A nanobody against a RelE/ParE family toxin

The target is a type II toxin-antitoxin system RelE/ParE family toxin from Burkholderiales.

Target sequence: MRRFAVSVLPEAEADIREAFLWYRERSPLAADGFRSEVSEAIDDLAESAGVWPRDEDDVYRRVLRRFPYTIHYELAESVVNVLAVAHHSRRPGFWRDR

Starting nanobody, numbered sequentially along the chain: EVQLVESGGGLVQPGGSLRLSCAASGYPVSDLAMGWYRQAPGKGREFVAAISWSGSTRYADSVKGRFTISRDNSKNTVYLQMNSLRAEDTAVYYCAALKPGPPLIEYWGQGTQVTVSS

Every structure described here, and every rise, fall or lack of change in affinity, is computed rather than measured.

The first trial puts tyrosine in place of the nanobody's Arg58, in CDR2. The starting design has no reliable placement on the target, so the arginine has no assignable contacts. Predicted affinity falls. The variant cannot be placed either, which leaves the cause unknown.

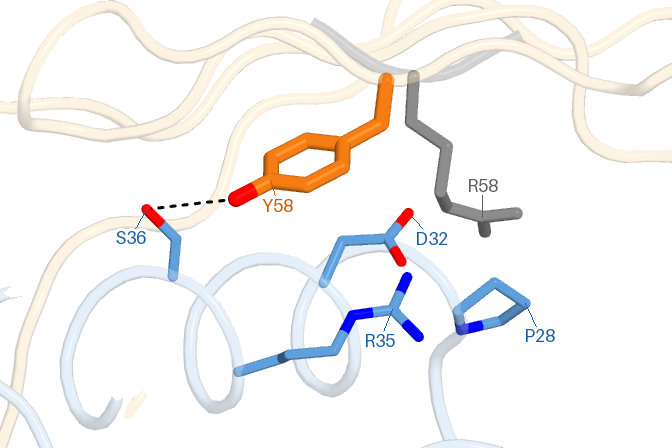
Tyrosine in place of Arg58 near target Asp32 and Arg35, with the old side chain gray, the new one orange and target residues blue. In every panel, a dashed line is a polar contact in that particular model; the text follows the consensus of the predictions, so the two can differ.

The second trial returns to the starting sequence, with valine in place of Ala33 in CDR1 and threonine in place of Ser52 in CDR2, neither of which has known contacts. Predicted affinity rises sharply, and this becomes the parent sequence. A well-defined complex appears, with Val33 against target Leu29 and Thr52 against target Asp32 and Ser36. The small branched side chains probably fit closely against this helix, though their separate contributions are unresolved here.

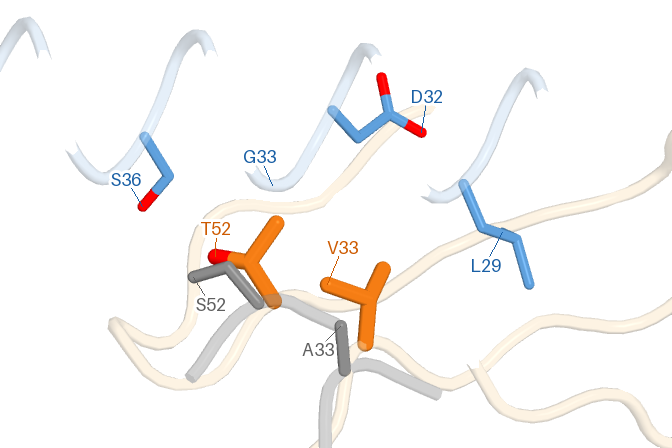
Valine in place of Ala33 and threonine in place of Ser52, with target Leu29, Asp32, Gly33 and Ser36.

Next, arginine takes the place of Val33, which rests on target Leu29, and alanine that of Gly101, a CDR3 residue that grazes target Arg65 and Arg66. Predicted affinity falls steeply. The model no longer settles on a binding mode. A long, charged side chain seems a poor partner for leucine, but the alanine may also contribute.

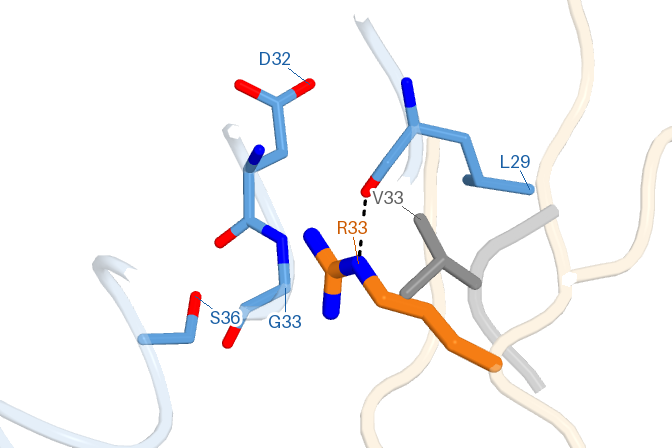
Arginine in place of Val33, with target Leu29, Asp32, Gly33 and Ser36.

The fourth trial places arginine at CDR3 position 98, where leucine lies against target Leu29 and Ala30. The result is a large fall in predicted affinity. No dependable complex remains, plausibly because this nonpolar patch cannot accommodate a bulky charged group.

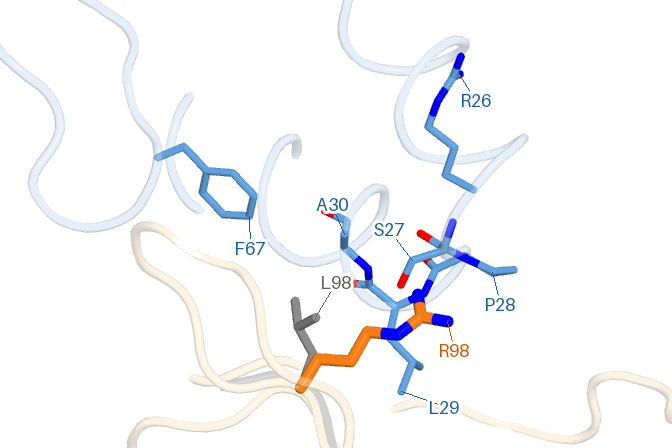
Arginine in place of Leu98, overlaid on the parent's pose near target Leu29 and Ala30.

The fifth trial has tyrosine in place of Trp53 and tryptophan in place of Arg58, both in CDR2. Trp53 covers target Gly33, Arg66 and Phe67, while Arg58 forms a salt bridge with target Asp32 close to the like charge of target Arg35. Predicted affinity falls heavily. Tyr53 hydrogen-bonds to target Glu37 and the Gly33 backbone but loses Phe67, and Trp58 lies against target Asp32 and Arg35 with no salt bridge. The new contacts apparently fail to repay the losses, and either edit could be responsible.

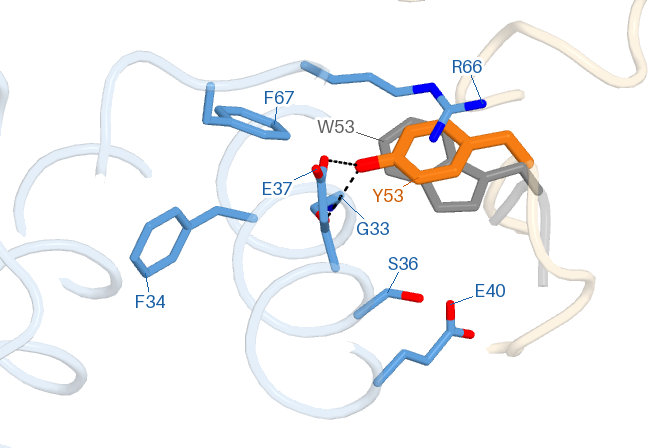
Tyrosine in place of Trp53, with target Gly33, Glu37, Arg66 and Phe67.

In the sixth trial, isoleucine replaces Val33, the neighbor of target Leu29. Predicted affinity falls a long way. Ile33 keeps that contact and also reaches target Gly33, while the nanobody's Leu104 comes away from target Tyr23. One extra carbon may be enough to shift the nanobody in a tightly fitted site.

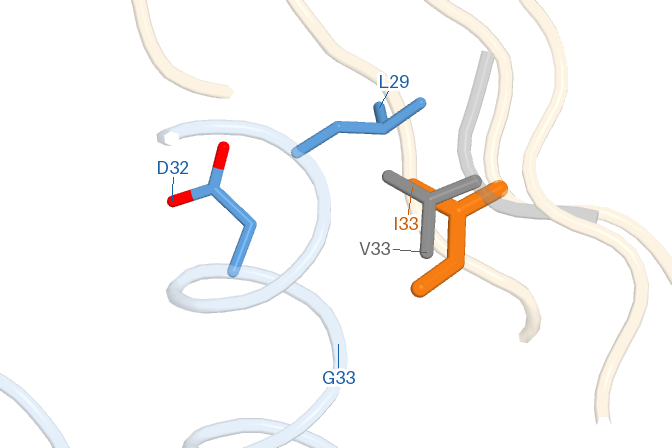
Isoleucine in place of Val33, with target Leu29, Asp32 and Gly33.

The seventh trial restores serine in place of Thr52, which sits against target Asp32 and Ser36. Predicted affinity falls. Ser52 hydrogen-bonds to Ser36 but gives up the packing, and the nanobody's Ser54 loses hydrogen bonds to target Ser36 and Glu40. Threonine therefore matters in its own right, probably because its methyl group helps seat CDR2.

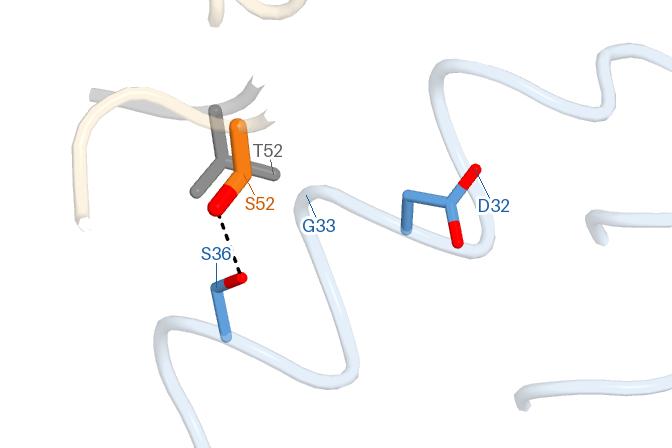
Serine in place of Thr52, with target Asp32, Gly33 and Ser36.

Isoleucine then replaces Leu104, a CDR3 residue touching target Tyr23 and Phe67. Predicted affinity is essentially unchanged, and the parent sequence stays. Ile104 meets both rings, although the nanobody's Trp53 loses Phe67. This aromatic surface seems to accept either branching pattern.

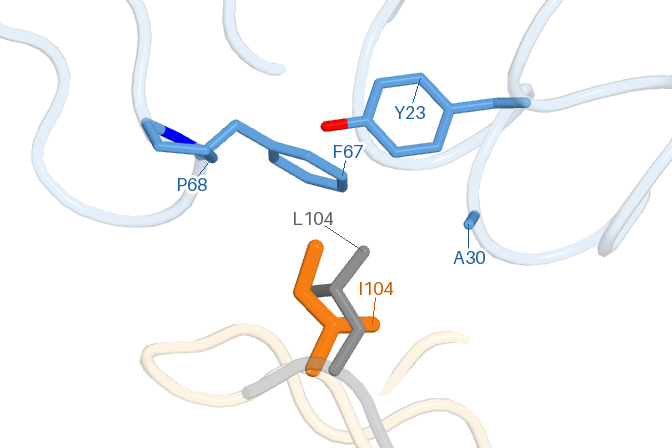
Isoleucine in place of Leu104, with target Tyr23 and Phe67.

The ninth trial combines leucine in place of Trp53, which spans target Gly33, Arg66 and Phe67, with phenylalanine in place of Pro102, which brushes target Arg66 from CDR3. Predicted affinity falls sharply. The nanobody's position becomes uncertain. Leucine may be too small to stand in for the indole, or phenylalanine may disturb the loop.

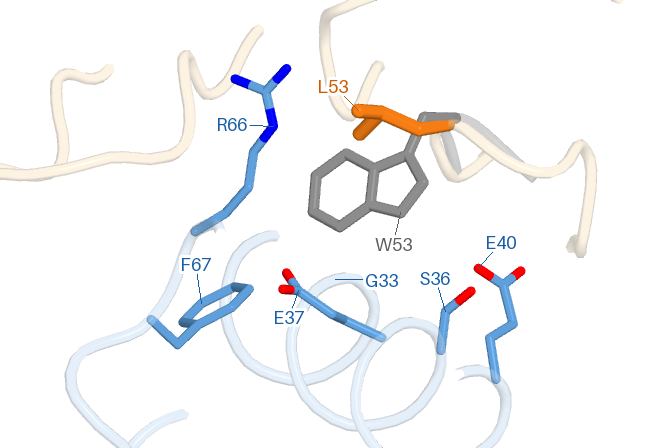
Leucine in place of Trp53, with target Gly33, Arg66 and Phe67.

Lysines next replace both Ala50, in CDR2, and Glu106, in CDR3. The alanine lightly touches target Leu29 and Asp32, and the glutamate hydrogen-bonds to target Ser27. A steep fall in predicted affinity follows. No reliable complex emerges; crowding at position 50 and removal of the acceptor at 106 are both possible causes.

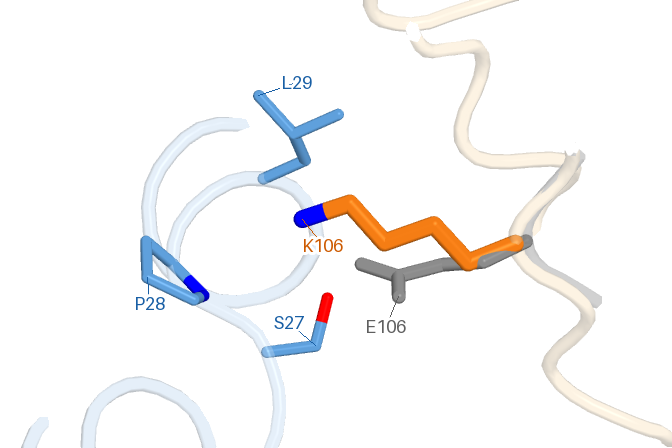
Lysine in place of Glu106, overlaid on the parent's pose near target Ser27, Pro28 and Leu29.

The eleventh trial puts glutamate in place of Leu98, beside target Leu29 and Ala30. Predicted affinity falls. Glu98 retains both contacts and hydrogen-bonds to target Ser27, but the nanobody's Glu106 loses its own bond to that serine. One polar contact is thus traded for another, probably at the cost of partly burying a charge.

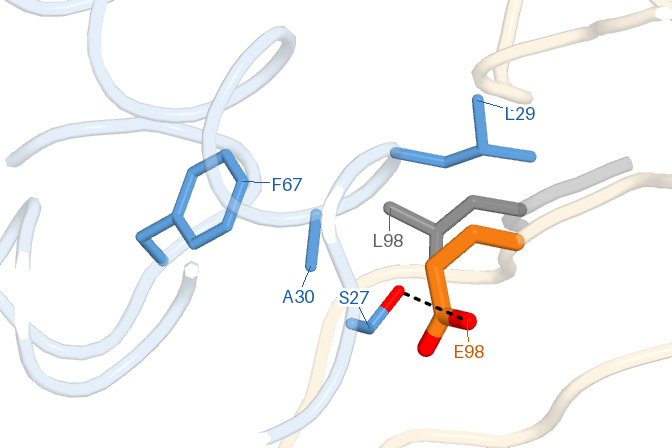
Glutamate in place of Leu98, with target Ser27, Leu29 and Ala30.

In the twelfth trial, valine replaces Gly35, a CDR1 residue just within reach of target Leu29, and aspartate replaces Trp53, with its contacts to target Gly33, Arg66 and Phe67. Predicted affinity falls greatly. The binding mode is no longer defined. Aspartate would remove a broad ring and bring negative charge near target Glu37 and Glu40, while valine might crowd Leu29.

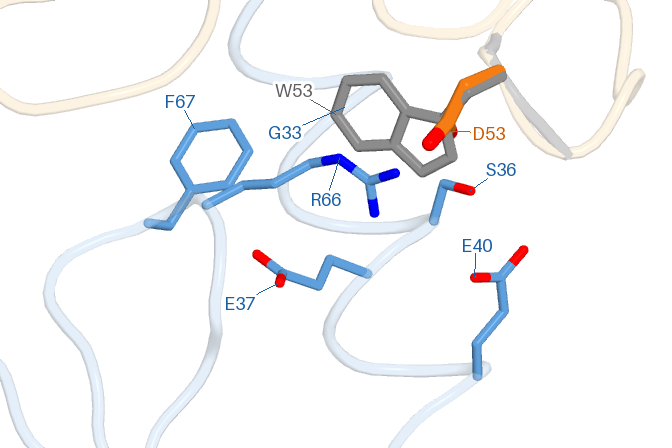
Aspartate in place of Trp53, overlaid on the parent's pose near target Glu37, Glu40, Arg66 and Phe67.

The thirteenth trial pairs glycine in place of Thr52, which contacts target Asp32 and Ser36, with isoleucine in place of Leu104, which contacts target Tyr23 and Phe67. Predicted affinity falls steeply. The variant has no trustworthy placement. Since Ile104 alone is neutral, the likely cause is glycine, which leaves no side chain to meet the helix.

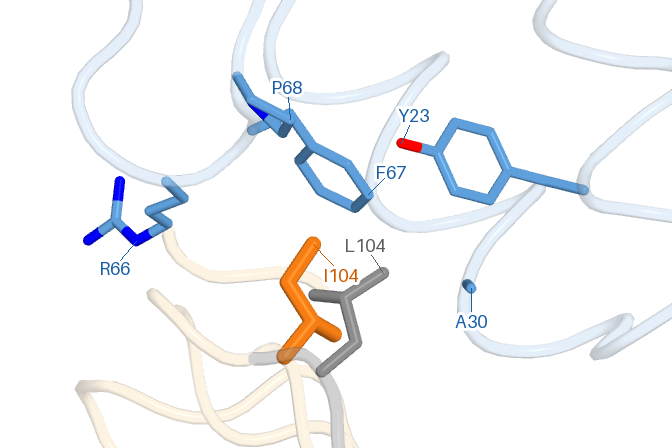
Isoleucine in place of Leu104, with target Tyr23, Ala30 and Phe67.

The same two residues, with the same parent contacts, are then edited to give tyrosine in place of Thr52 and isoleucine in place of Leu104. Again the fall in predicted affinity is large. The complex is unresolved, and tyrosine is the likelier cause. With serine and glycine apparently too small and tyrosine too big, position 52 seems to need a close match in size.

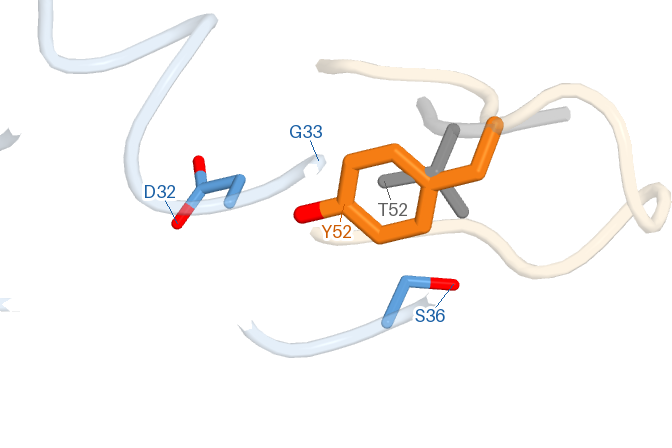
Tyrosine in place of Thr52, with target Asp32, Gly33 and Ser36.

The fifteenth trial has leucine in place of Arg58, the salt-bridge partner of target Asp32, and proline in place of Leu98, on target Leu29 and Ala30. Predicted affinity holds about level, and the parent sequence is kept. Leu58 hardly reaches Asp32, while Pro98 preserves both nonpolar contacts and the nanobody's Pro100 and Pro102 gain target Phe67 and Pro68, respectively. The salt bridge looks dispensable, although gains in CDR3 could mask its loss.

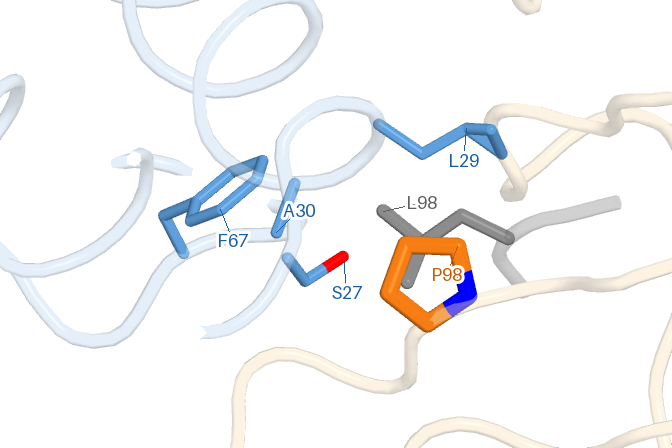
Proline in place of Leu98, with target Leu29, Ala30 and Phe67.

Aspartates next replace Ser54, which hydrogen-bonds from CDR2 to target Ser36 and Glu40, and Leu98, which lies on target Leu29 and Ala30. Predicted affinity falls sharply. Asp54 keeps the Ser36 bond but sits close to the negative Glu40. Asp98 keeps its predecessor's contacts and hydrogen-bonds to target Ser27 and the Ala30 backbone. Repulsion at one site and charge burial at the other may both outweigh these bonds.

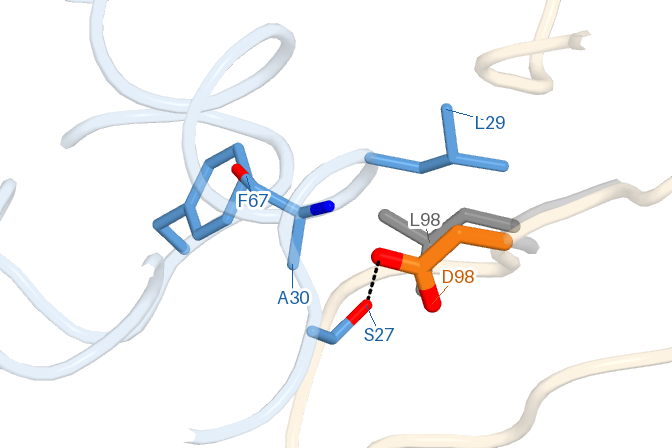
Aspartate in place of Leu98, with target Ser27, Leu29 and Ala30.

The seventeenth trial puts glutamate in place of Pro102, which only skims target Arg66. Predicted affinity rises, and the variant becomes the parent sequence. Glu102 is no more engaged with Arg66 than proline, but the nanobody's Asp31 gains a backbone hydrogen bond to that arginine and its framework Phe47 meets target Pro28. Its Trp53 and Leu104 leave target Phe67, and Ser54 loses its bond to target Ser36. Longer-range attraction or a freer loop may explain the gain; the glutamate's own contacts do not.

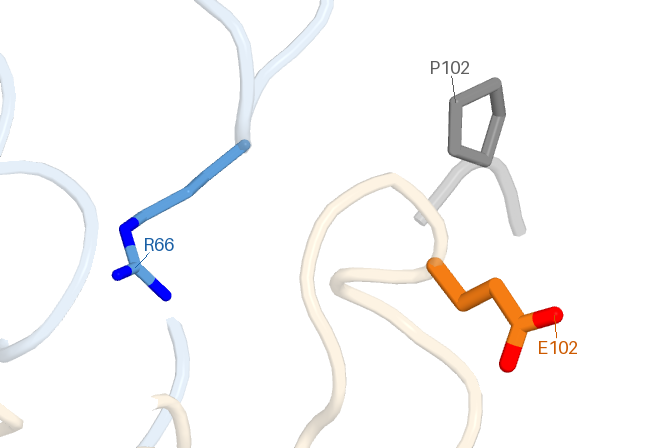
Glutamate in place of Pro102, with target Arg66.

Glycine then takes the place of Leu104, which in this parent rests on target Trp22 and Tyr23. Predicted affinity falls heavily. Gly104 makes no lasting contact, and although the nanobody's Pro103 reaches Tyr23, the recently gained contacts of its Asp31 and Phe47 disappear. Given that isoleucine is tolerated in the earlier parent, nonpolar bulk appears to be what matters here.

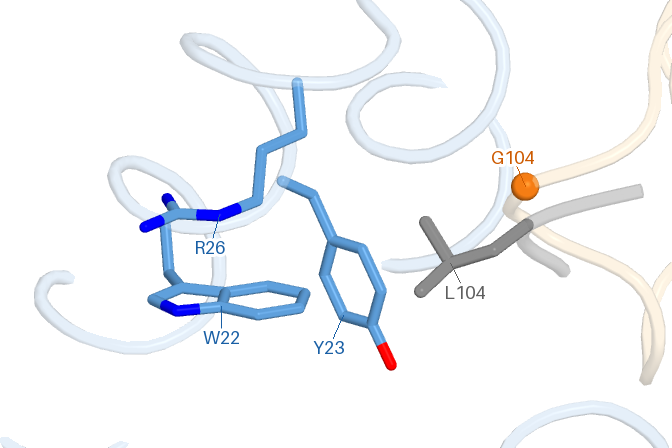
Glycine in place of Leu104, with target Trp22, Tyr23 and Arg26.

The nineteenth trial puts serine in place of Arg58 and lysine in place of Ile105. Arg58 pairs with target Asp32 but lies near target Arg24 and Arg35, while Ile105, in CDR3, has no persistent target contact. Predicted affinity rises, and both edits are carried forward. Ser58 hydrogen-bonds to Asp32, plausibly keeping a polar link while relieving repulsion. Lys105 also makes no steady contact, but an indirect contribution cannot be excluded.

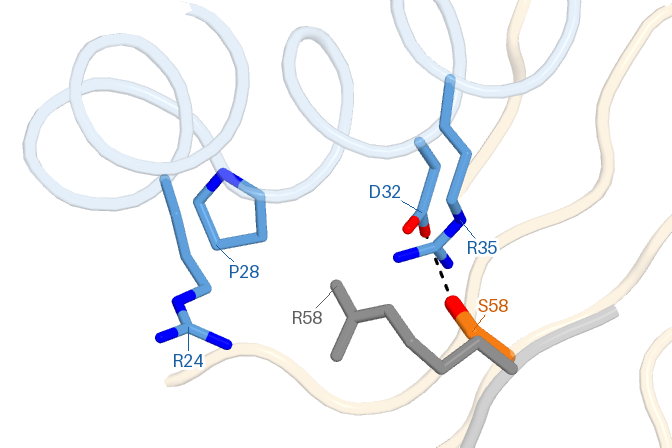
Serine in place of Arg58, with target Arg24, Asp32 and Arg35.

This variant is the best design overall, with a confidently modelled interface and a predicted affinity far above that of the start. It carries Val33, Thr52, Ser58, Glu102 and Lys105.

Final sequence: EVQLVESGGGLVQPGGSLRLSCAASGYPVSDLVMGWYRQAPGKGREFVAAITWSGSTSYADSVKGRFTISRDNSKNTVYLQMNSLRAEDTAVYYCAALKPGEPLKEYWGQGTQVTVSS

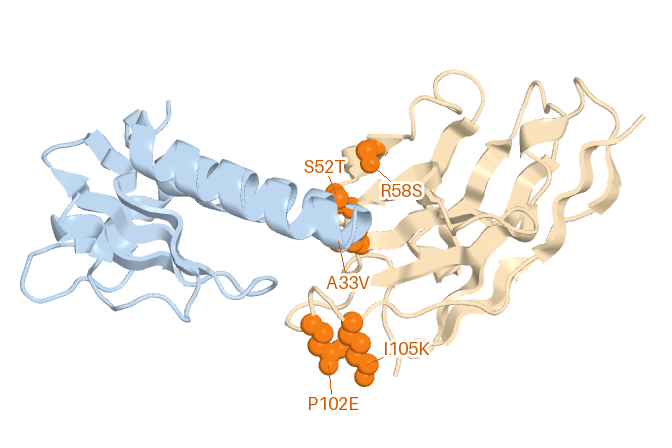
The final complex, with the target pale blue, the nanobody pale orange and side chains that differ from the start as orange spheres.

The predictions favor a close nonpolar fit around target Pro28, Leu29 and Ala30, supplied by the nanobody's Val33, Leu98 and framework Tyr37 and Phe47. Along the same target helix, they favor threonine at nanobody position 52, against Asp32 and Ser36, and the broad ring of Trp53, which reaches from target Gly33 to Glu40 and across to Arg66. Nanobody position 104 calls for a leucine-sized hydrophobic group against target Trp22 and Tyr23, with Pro103 covering target Phe67.

Polar contacts complete the modelled interface. The nanobody's Asp31 forms salt bridges with target Arg65 and Arg66, its Gly101 backbone bonds to that of Arg66, its Glu106 to target Ser27 and its Ser58 to target Asp32. Glutamate is favored at position 102 despite little direct contact.

The predictions disfavor anything larger than valine at nanobody position 33, a smaller or much larger residue at 52, charge at 98 and loss of the side chain at 104. Less certainly, because the evidence comes from paired edits or an unplaced complex, they argue against replacing Trp53, an acid at 54 and aromatic rings at 58. On this target, added hydrogen bonds seldom make up for a poorer fit.